Researcher: The target is an HTH marR-type domain-containing protein, with this sequence: MSTQGPGQALFAFVRHWSRRTAGVADQGRLVLVGEAVHSLAERGAETTVNAIAVEIGLDQSGASRLVKAAIEAGHLAMEASRSDGRRREVSLTAAGRSMLDQAHRWQEQVFDQLTDGWSEKRRSEFQRAMSDLIDRSHLLHAP

The starting binder is: SEKEREERDQEGFVKMLDKFLEKLEAKEKVSALEALSVYQSFNEVFPKMSPKKQKKVLEKIQKAKKKLQ

The predicted pose of the binder on its target:
């Protein structure tokens, strides 16, 4: 077989696609930070630089640089926290949502190509398994 | 509020457009992702802008178009 075990296969897939998920480096990082803000907001979490750093797996200075780049690209906008003037939250702009919509469409096209010839049952089982793994990954990083 | 969100959206769109036009003028490659994102954001935001802002946006596009010819 091409890989030894399912864990090795999973992380080989991640390594291959992580650099290819959004094309050139600048766009990939903009998609990454936009996804992080979207995910945090969907869960009702605060969208602070620290929360984004945890979400992406970067240190705070790295996350801060990405947030700044995304604001300059027009994808994010800075908001001040109502309860703490020192805290800064970000939100997706319409431009940021448009970028994510197009990135998600591209990702689905890649999945359709990779799974050409799969039954719908096999695709559904894969989706459920991946969703379960993603949920469990969030639990591993919860405080 | 709704007005504050619309203002942020308009500012964000202008930033995205400016970077896109800047890449085109510099003859840098743009991805389909970038181009489609600009197009989608334009369709969502431009109709909500004031006539004065719309005029400025159209002037930016026309100016860049002339430089690319």
């Amino acid at each position: 077989m091409s890989t030894q075990g399912p864990g090795q296969a999973l992380f080989a897939f991640v390594r291959h696609w992580s650099r290819r998920t959004a094309g050139v480096a600048d766009q990939g990082r903009l998609v990454l930070v936009g996804e992080a803000v979207h995910s945090l907001a969907e869960r009702g979490a605060e969208t602070t630089v620290n929360a984004i750093a945890v979400e992406i797996g970067l240190d705070q200075s790295g996350a801060s640089r990405l947030v700044k780049a995304a604001i300059e690209a027009g994808h994010l906008a800075m908001e001040a926290s109502r309860s703490d003037g020192r805290r800064r939250e970000v939100s997706l702009t319409a431009a940021g949502r448009s970028m994510l919509d197009q990135a998600h469409r591209w990702q689905e096209q890649v999945f359709d190509q990779l799974t050409d010839g799969w039954s719908e049952k096999r695709r559904s089982e894969f989706q459920r398994a991946m969703s379960d793994l993603i949920d469990r990954s969030h639990l591993l990083h919860a405080p | 509020s709704e007005k504050e969100r619309e203002e942020r959206d308009q500012e964000g769109f202008v930033k995205m457009l400016d970077k896109f036009l800047e890449k085109l003028e510099a003859k840098e490659k743009v991805s389909a992702l970038e181009a489609l994102s600009v197009y989608q954001s334009f369709n969502e935001v431009f109709p909500k802008m004031s006539p004065k802002k719309q005029k400025k946006v159209l002037e930016k596009i026309q100016k860049a178009k002339k430089k690319l010819q």

Modeller: Every structure and outcome here is a computer prediction, with no laboratory measurement behind it.

Researcher: In the binder, K15 contacts target I71 and G74, L36 touches target Q102, and E44 forms a salt bridge with target R97. Which way does predicted affinity move with K15E+L36V+E44M?

Modeller: Sharply downward, with no reliable bound arrangement predicted. Reversing one charge and removing another could both hurt, but the mutations cannot be judged separately.

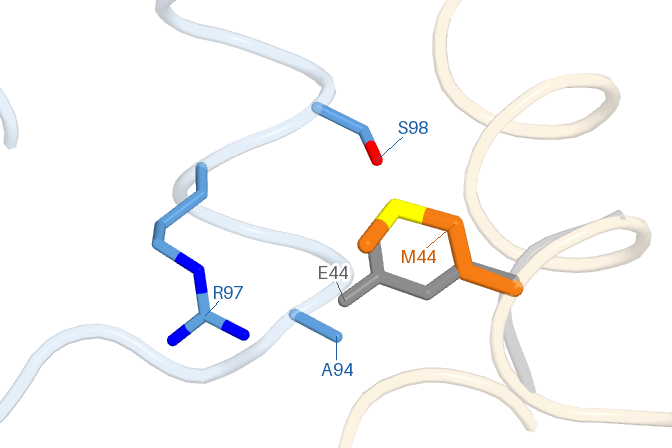
E44M overlaid on the reference pose, with the old side chain gray, the new orange, and target A94, R97 and S98 blue. The close-ups each come from a single predicted structure, whose polar contacts are dashed; some don't hold up in repeat predictions, and the text doesn't count them.

Researcher: Binder D9 hydrogen-bonds to target A94's backbone and, like E44, pairs with target R97. Binder S41 touches target A95. How does D9N+S41K+E44A change predicted affinity?

Modeller: It lowers it greatly, leaving the pose uncertain. Removing both acidic partners while adding a positive charge may suit the target's arginine poorly.

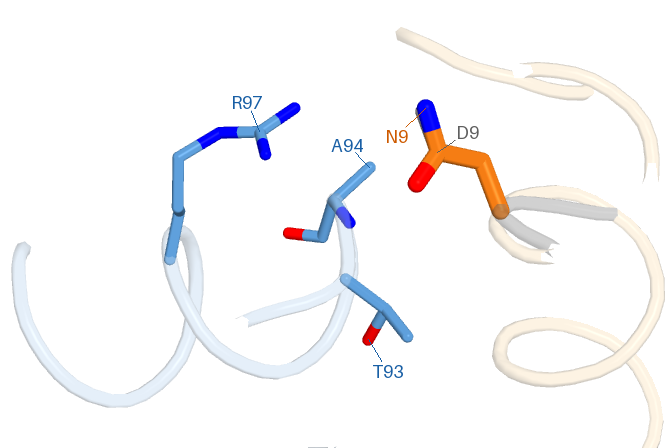
D9N overlaid on the reference pose, near target T93, A94 and R97.

Researcher: Binder G12 grazes target A73, G74 and A95. Can you explain how G12Q affects recognition?

Modeller: Predicted recognition suffers badly, and no dependable pose emerges. Having no side chain probably lets glycine bring the binder's first helix close to the target.

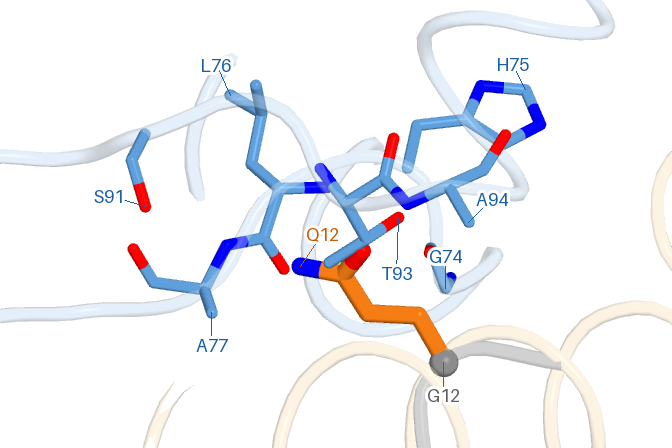
G12Q overlaid on the reference pose, near target G74, H75 and T93.

Researcher: V45, on the binder's second helix, just brushes target A94. Is V45W expected to bind worse?

Modeller: Yes, far worse, with no convincing placement. Tryptophan may be too bulky beside the target's helix.

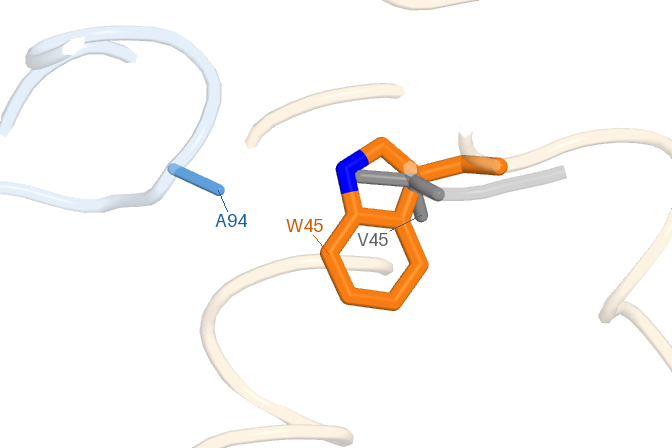
V45W beside target A94.

Researcher: Binder M16 rests against target A95. Is predicted binding impaired by M16Q?

Modeller: Yes, severely, and the pose becomes unreliable. Glutamine has similar reach, but its polar amide probably suits alanine's methyl group poorly.

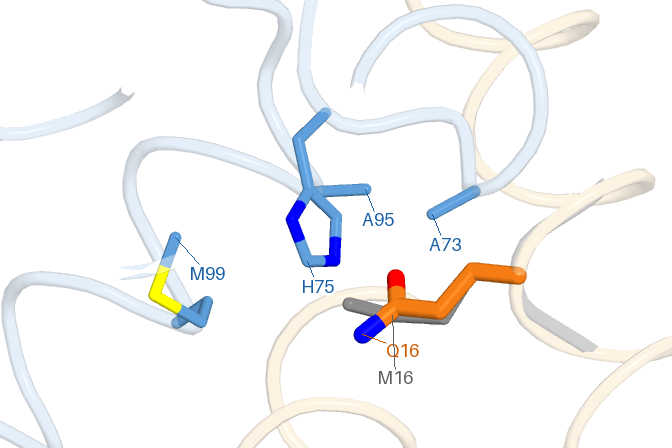
M16Q overlaid on the reference pose, near target A73, A95 and M99.

Researcher: Binder R8 lies against target A77 and E79, forming a salt bridge with the latter. Where does R8H take affinity?

Modeller: Far downward in the prediction. There is no trustworthy pose, and the old contacts alone don't explain so large a drop.

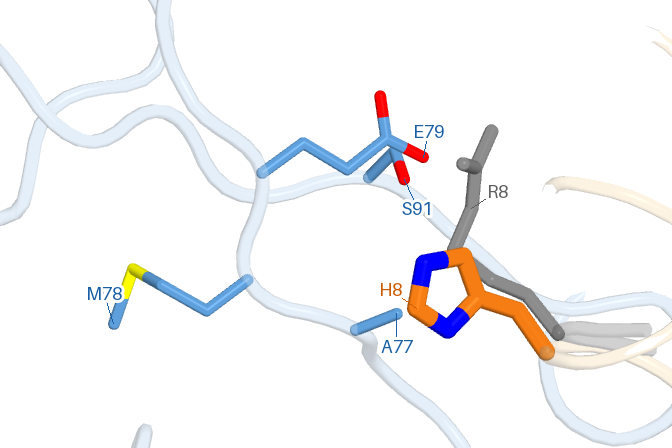
R8H near target A77, E79 and S91.

Researcher: How does S41A, at the binder's contact with target A95, change affinity?

Modeller: It is predicted to raise it, so this becomes the reference. Binder A41 keeps that contact and adds a hydrogen bond from its backbone to target S98, while binder R8 loses its packing against target E79. A small nonpolar group plausibly fits against alanine better than a hydroxyl does.

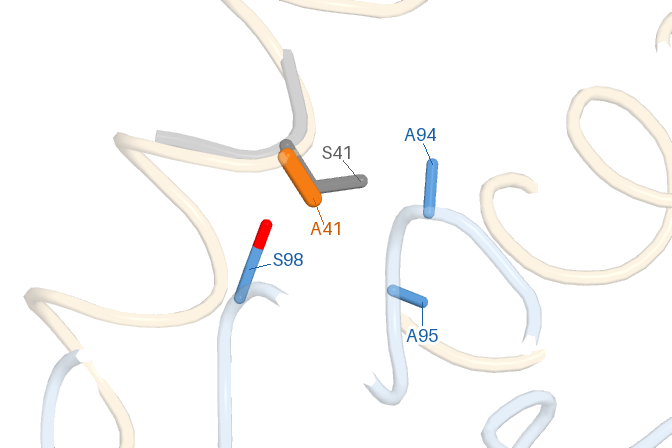
S41A near target A94, A95 and S98.

Researcher: Binder D9 engages target A94 and R97, and binder L36 touches target Q102. Binder Q40 touches target S98 and hydrogen-bonds to target D101 and Q102. What does D9E+L36Q+Q40G do to recognition?

Modeller: It suffers greatly in the model, with no clear docking position. The longer acid might misalign the contacts at binder position 9, though this trial cannot assign blame.

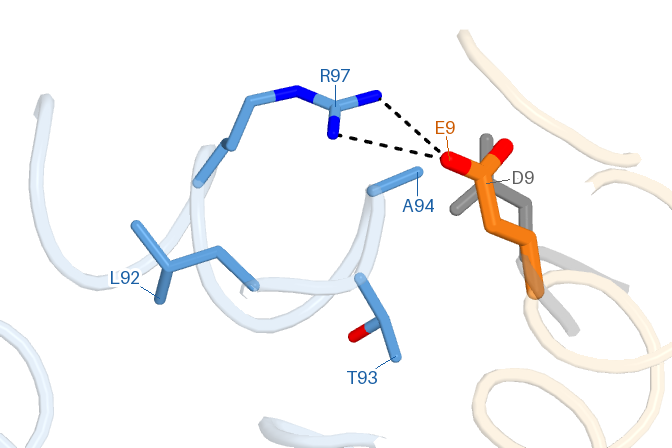
D9E near target T93, A94 and R97.

Researcher: Binder M16 touches target A95, binder M16 and K19 both contact target A73, and binder E44 pairs with target R97. Will M16T+K19E+E44M bind worse?

Modeller: Yes, it is expected to be far worse, and its placement is uncertain. Reduced nonpolar contact and altered charges could each contribute.

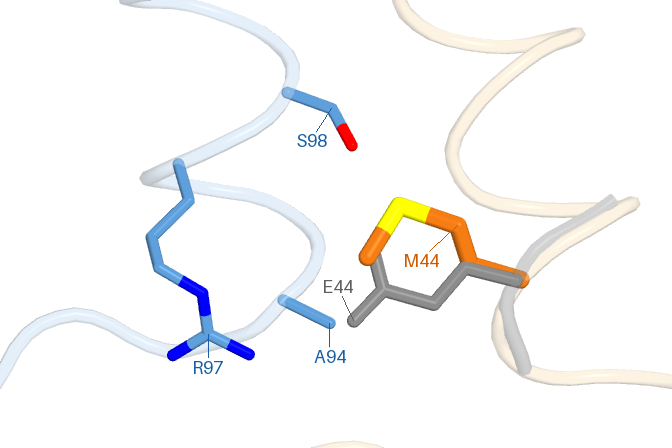
E44M overlaid on the reference pose, near target A94, R97 and S98.

Researcher: Binder E34, L36 and E44 meet target Q27, Q102 and R97, respectively. Does E34D+L36F+E44Q impair binding?

Modeller: Yes, predicted binding is heavily impaired. Binder F36 still meets target Q102, but D34 and Q44 only graze target Q27 and A94, respectively. Binder S37 gains a backbone hydrogen bond to target S98, apparently too little to offset the shorter reach and missing salt bridge.

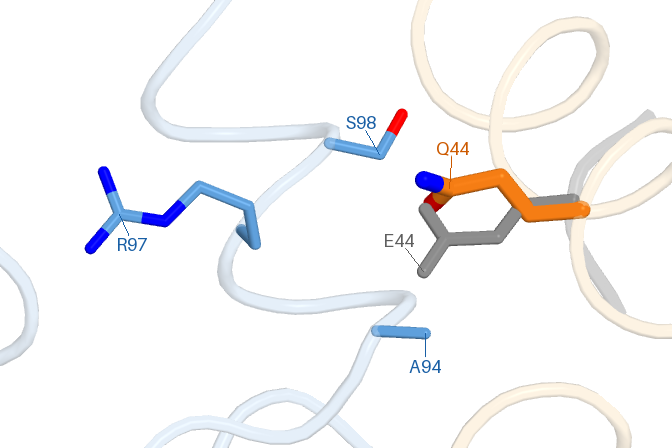
E44Q near target A94, R97 and S98.

Researcher: On the binder, K19 touches target A73, L33 touches target Q102 and A103, and A41 meets target A95 and S98. Which way does affinity go with K19W+L33I+A41L?

Modeller: Computed affinity falls steeply, without a credible pose. Added bulk or changed branching may spoil the fit.

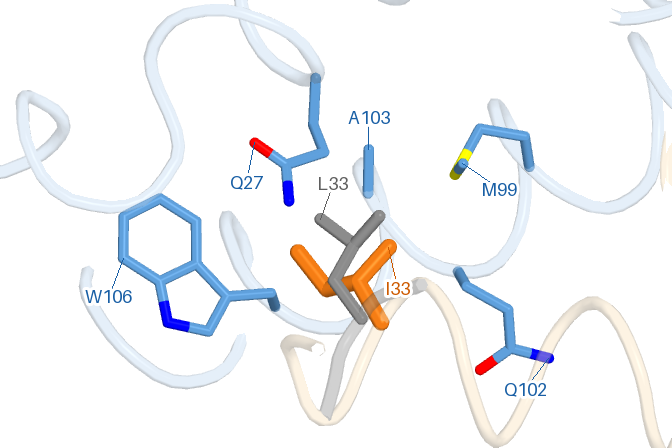
L33I near target Q27, M99, Q102 and A103.

Researcher: How does A41I alone, beside target A95 and S98, change affinity?

Modeller: It lowers predicted affinity greatly. Isoleucine contacts target A94 and A95, and binder M16 reaches target M99. Binder Q40 trades its hydrogen bond with target D101 for one with S98, and binder E44 loses its bridge to target R97. The larger side chain probably shifts the helices against each other.

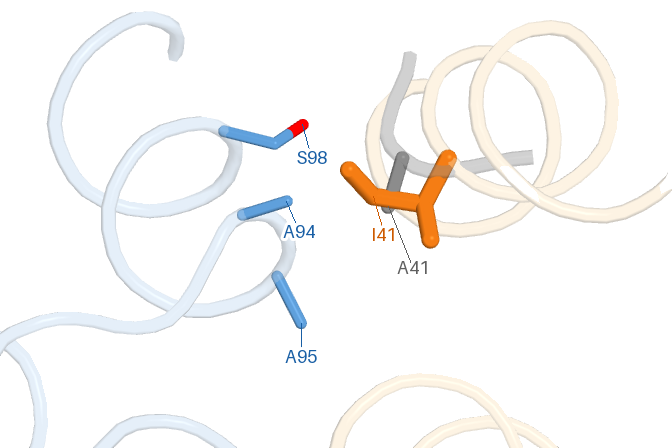
A41I near target A94, A95 and S98.

Researcher: Binder D9 holds target A94's backbone and pairs with target R97. Help me understand D9A's effect on recognition.

Modeller: Modelled recognition suffers severely, and the pose is unresolved. Alanine's side chain can supply neither hydrogen bond nor salt bridge, suggesting that this aspartate is an anchor.

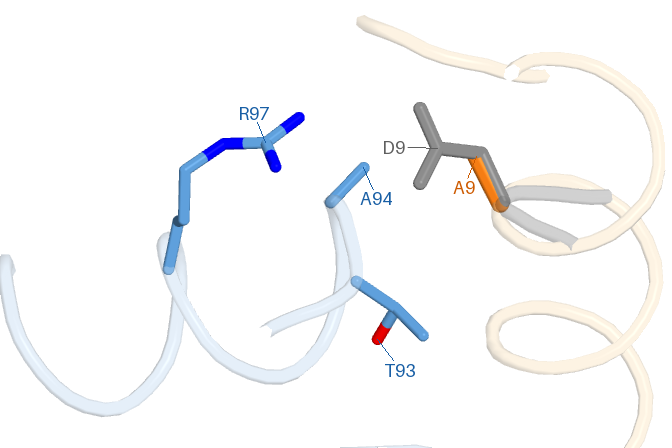
D9A overlaid on the reference pose, near target T93, A94 and R97.

Researcher: Binder G12 makes only glancing contact with target A73, G74 and A95. Is G12N predicted to bind worse?

Modeller: Yes, far worse, with no reliable placement. Asparagine is shorter than glutamine, so this strengthens the inference that there is very little room here.

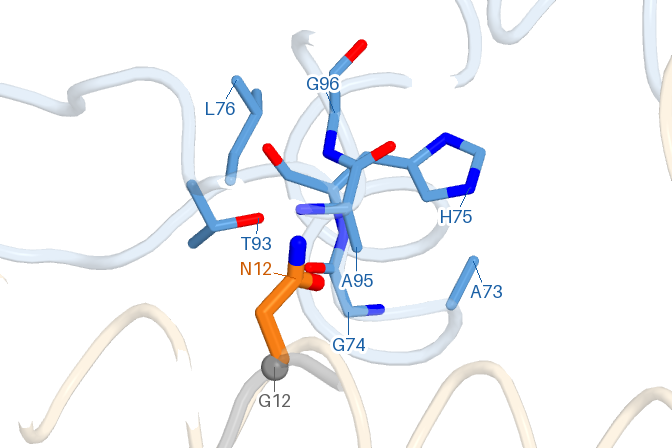
G12N overlaid on the reference pose, near target A73, G74 and A95.

Researcher: Is binding impaired by A41L alone, again facing target A95 and S98?

Modeller: Yes, greatly, according to the prediction. Leucine touches target A94 and A95. Binder M16 reaches target M99, and binder S37 and Q40 gain hydrogen bonds to target S98. However, Q40 loses its packing there and its bond to target D101, and binder E44's salt bridge breaks. As with isoleucine, bulk seems to displace neighbouring contacts.

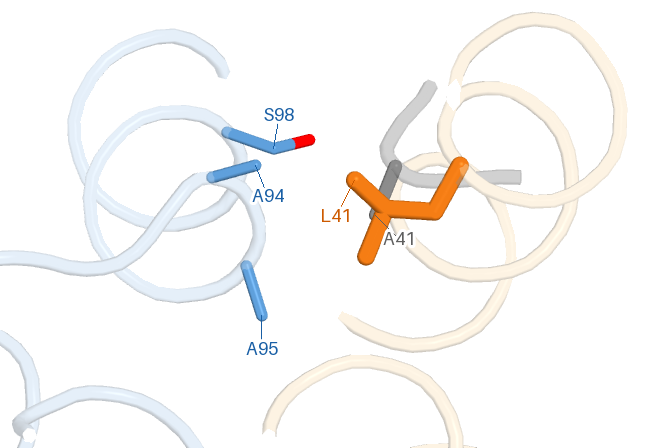
A41L near target A94, A95 and S98.

Researcher: Binder L36 and S37 touch target Q102 and M99, respectively, while binder Q40 meets target S98, D101 and Q102. Where does affinity move with L36F+S37E+Q40N?

Modeller: Strongly downward in the model, leaving no dependable pose. A larger, charged residue against the target's methionine may be unfavorable, but that mutation isn't isolated.

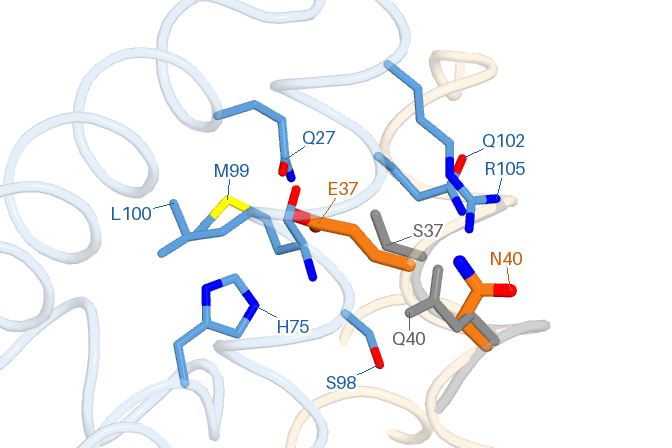
Q40N+S37E overlaid on the reference pose, near target S98, M99 and Q102.

Researcher: Binder L33, L36 and Q40 all contact target Q102. L33 also touches target A103, and Q40 meets target S98 and D101. How does L33F+L36N+Q40G change affinity?

Modeller: It raises predicted affinity, and all three mutations join S41A in the reference. Binder F33 spreads across target A22, Q27, M99, Q102 and A103. Binder N36 keeps contact with target Q102, while G40 only skims target S98, to which binder S37 gains a backbone hydrogen bond. The ring's broader packing may outweigh the glutamine's lost hydrogen bonds, though the credit belongs to the combination.

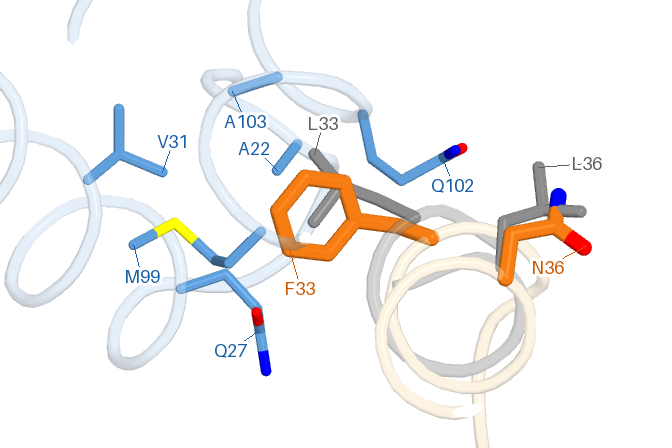
L33F+L36N near target A22, Q27, M99, Q102 and A103.

Researcher: Binder R8 contacts target A77 and E79, binder D9 meets target T93, A94 and R97, and binder G12 brushes the target around G74. What happens to recognition with R8L+D9G+G12T?

Modeller: Predicted recognition suffers greatly, with no convincing pose. Losing the aspartate and crowding the glycine site are plausible causes, given the earlier single mutations.

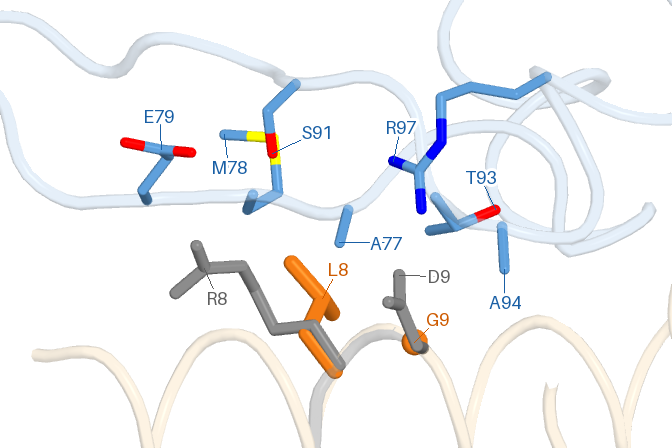
D9G+R8L overlaid on the reference pose, near target A77, E79, A94 and R97.

Researcher: Binder R8 touches target A77 and bridges to target E79. Is R8I going to bind worse?

Modeller: No, about equally in the prediction, so the reference stays. Isoleucine rests against target E79, while binder R5 takes over the salt bridge and hydrogen-bonds to target S91. That may compensate, although it doesn't explain why histidine fares so poorly.

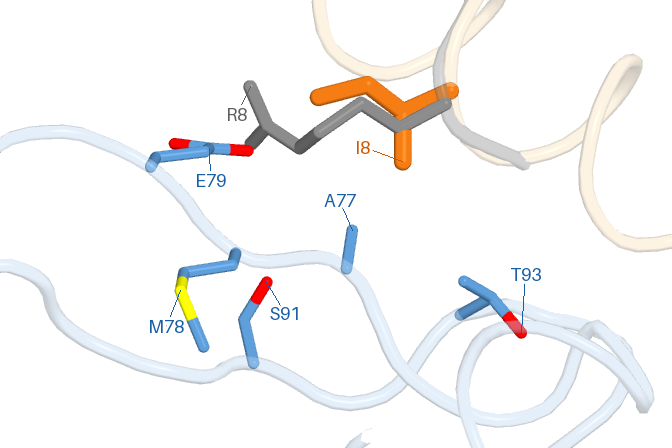
R8I near target A77, E79 and S91.

Researcher: Which design is best overall?

Modeller: The one carrying L33F+L36N+Q40G+S41A, with a confidently modelled interface and far better predicted binding than the start: SEKEREERDQEGFVKMLDKFLEKLEAKEKVSAFEANSVYGAFNEVFPKMSPKKQKKVLEKIQKAKKKLQ

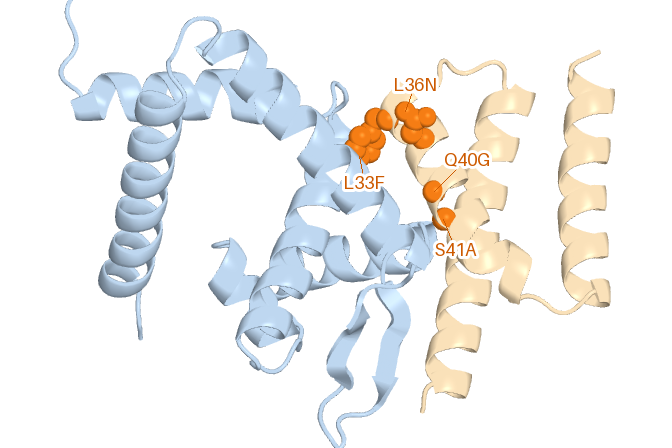
The final complex, with the target pale blue, the binder pale orange, and side chains that differ from the start as orange spheres.

Researcher: What does this target want from a binder?

Modeller: The predictions favor a close fit against the target helix running from A94 to A103, with binder D9 and E44 supplying acids for target R97. They favor glycine at binder position 12, nonpolar methionine at 16 and small alanine at 41. Aromatic F33, in combination with N36 and G40, extends the binder's contact toward target A22 and Q27. Binder K15, K19, E34 and S37 add supporting contacts, though none is tested alone, and position 8 accepts arginine or isoleucine.

In the binder, the predictions argue against histidine at 8, removing the acid at 9, amide side chains at 12 or 16, leucine or isoleucine at 41, and tryptophan at 45. A residue making little contact may simply have no room to grow.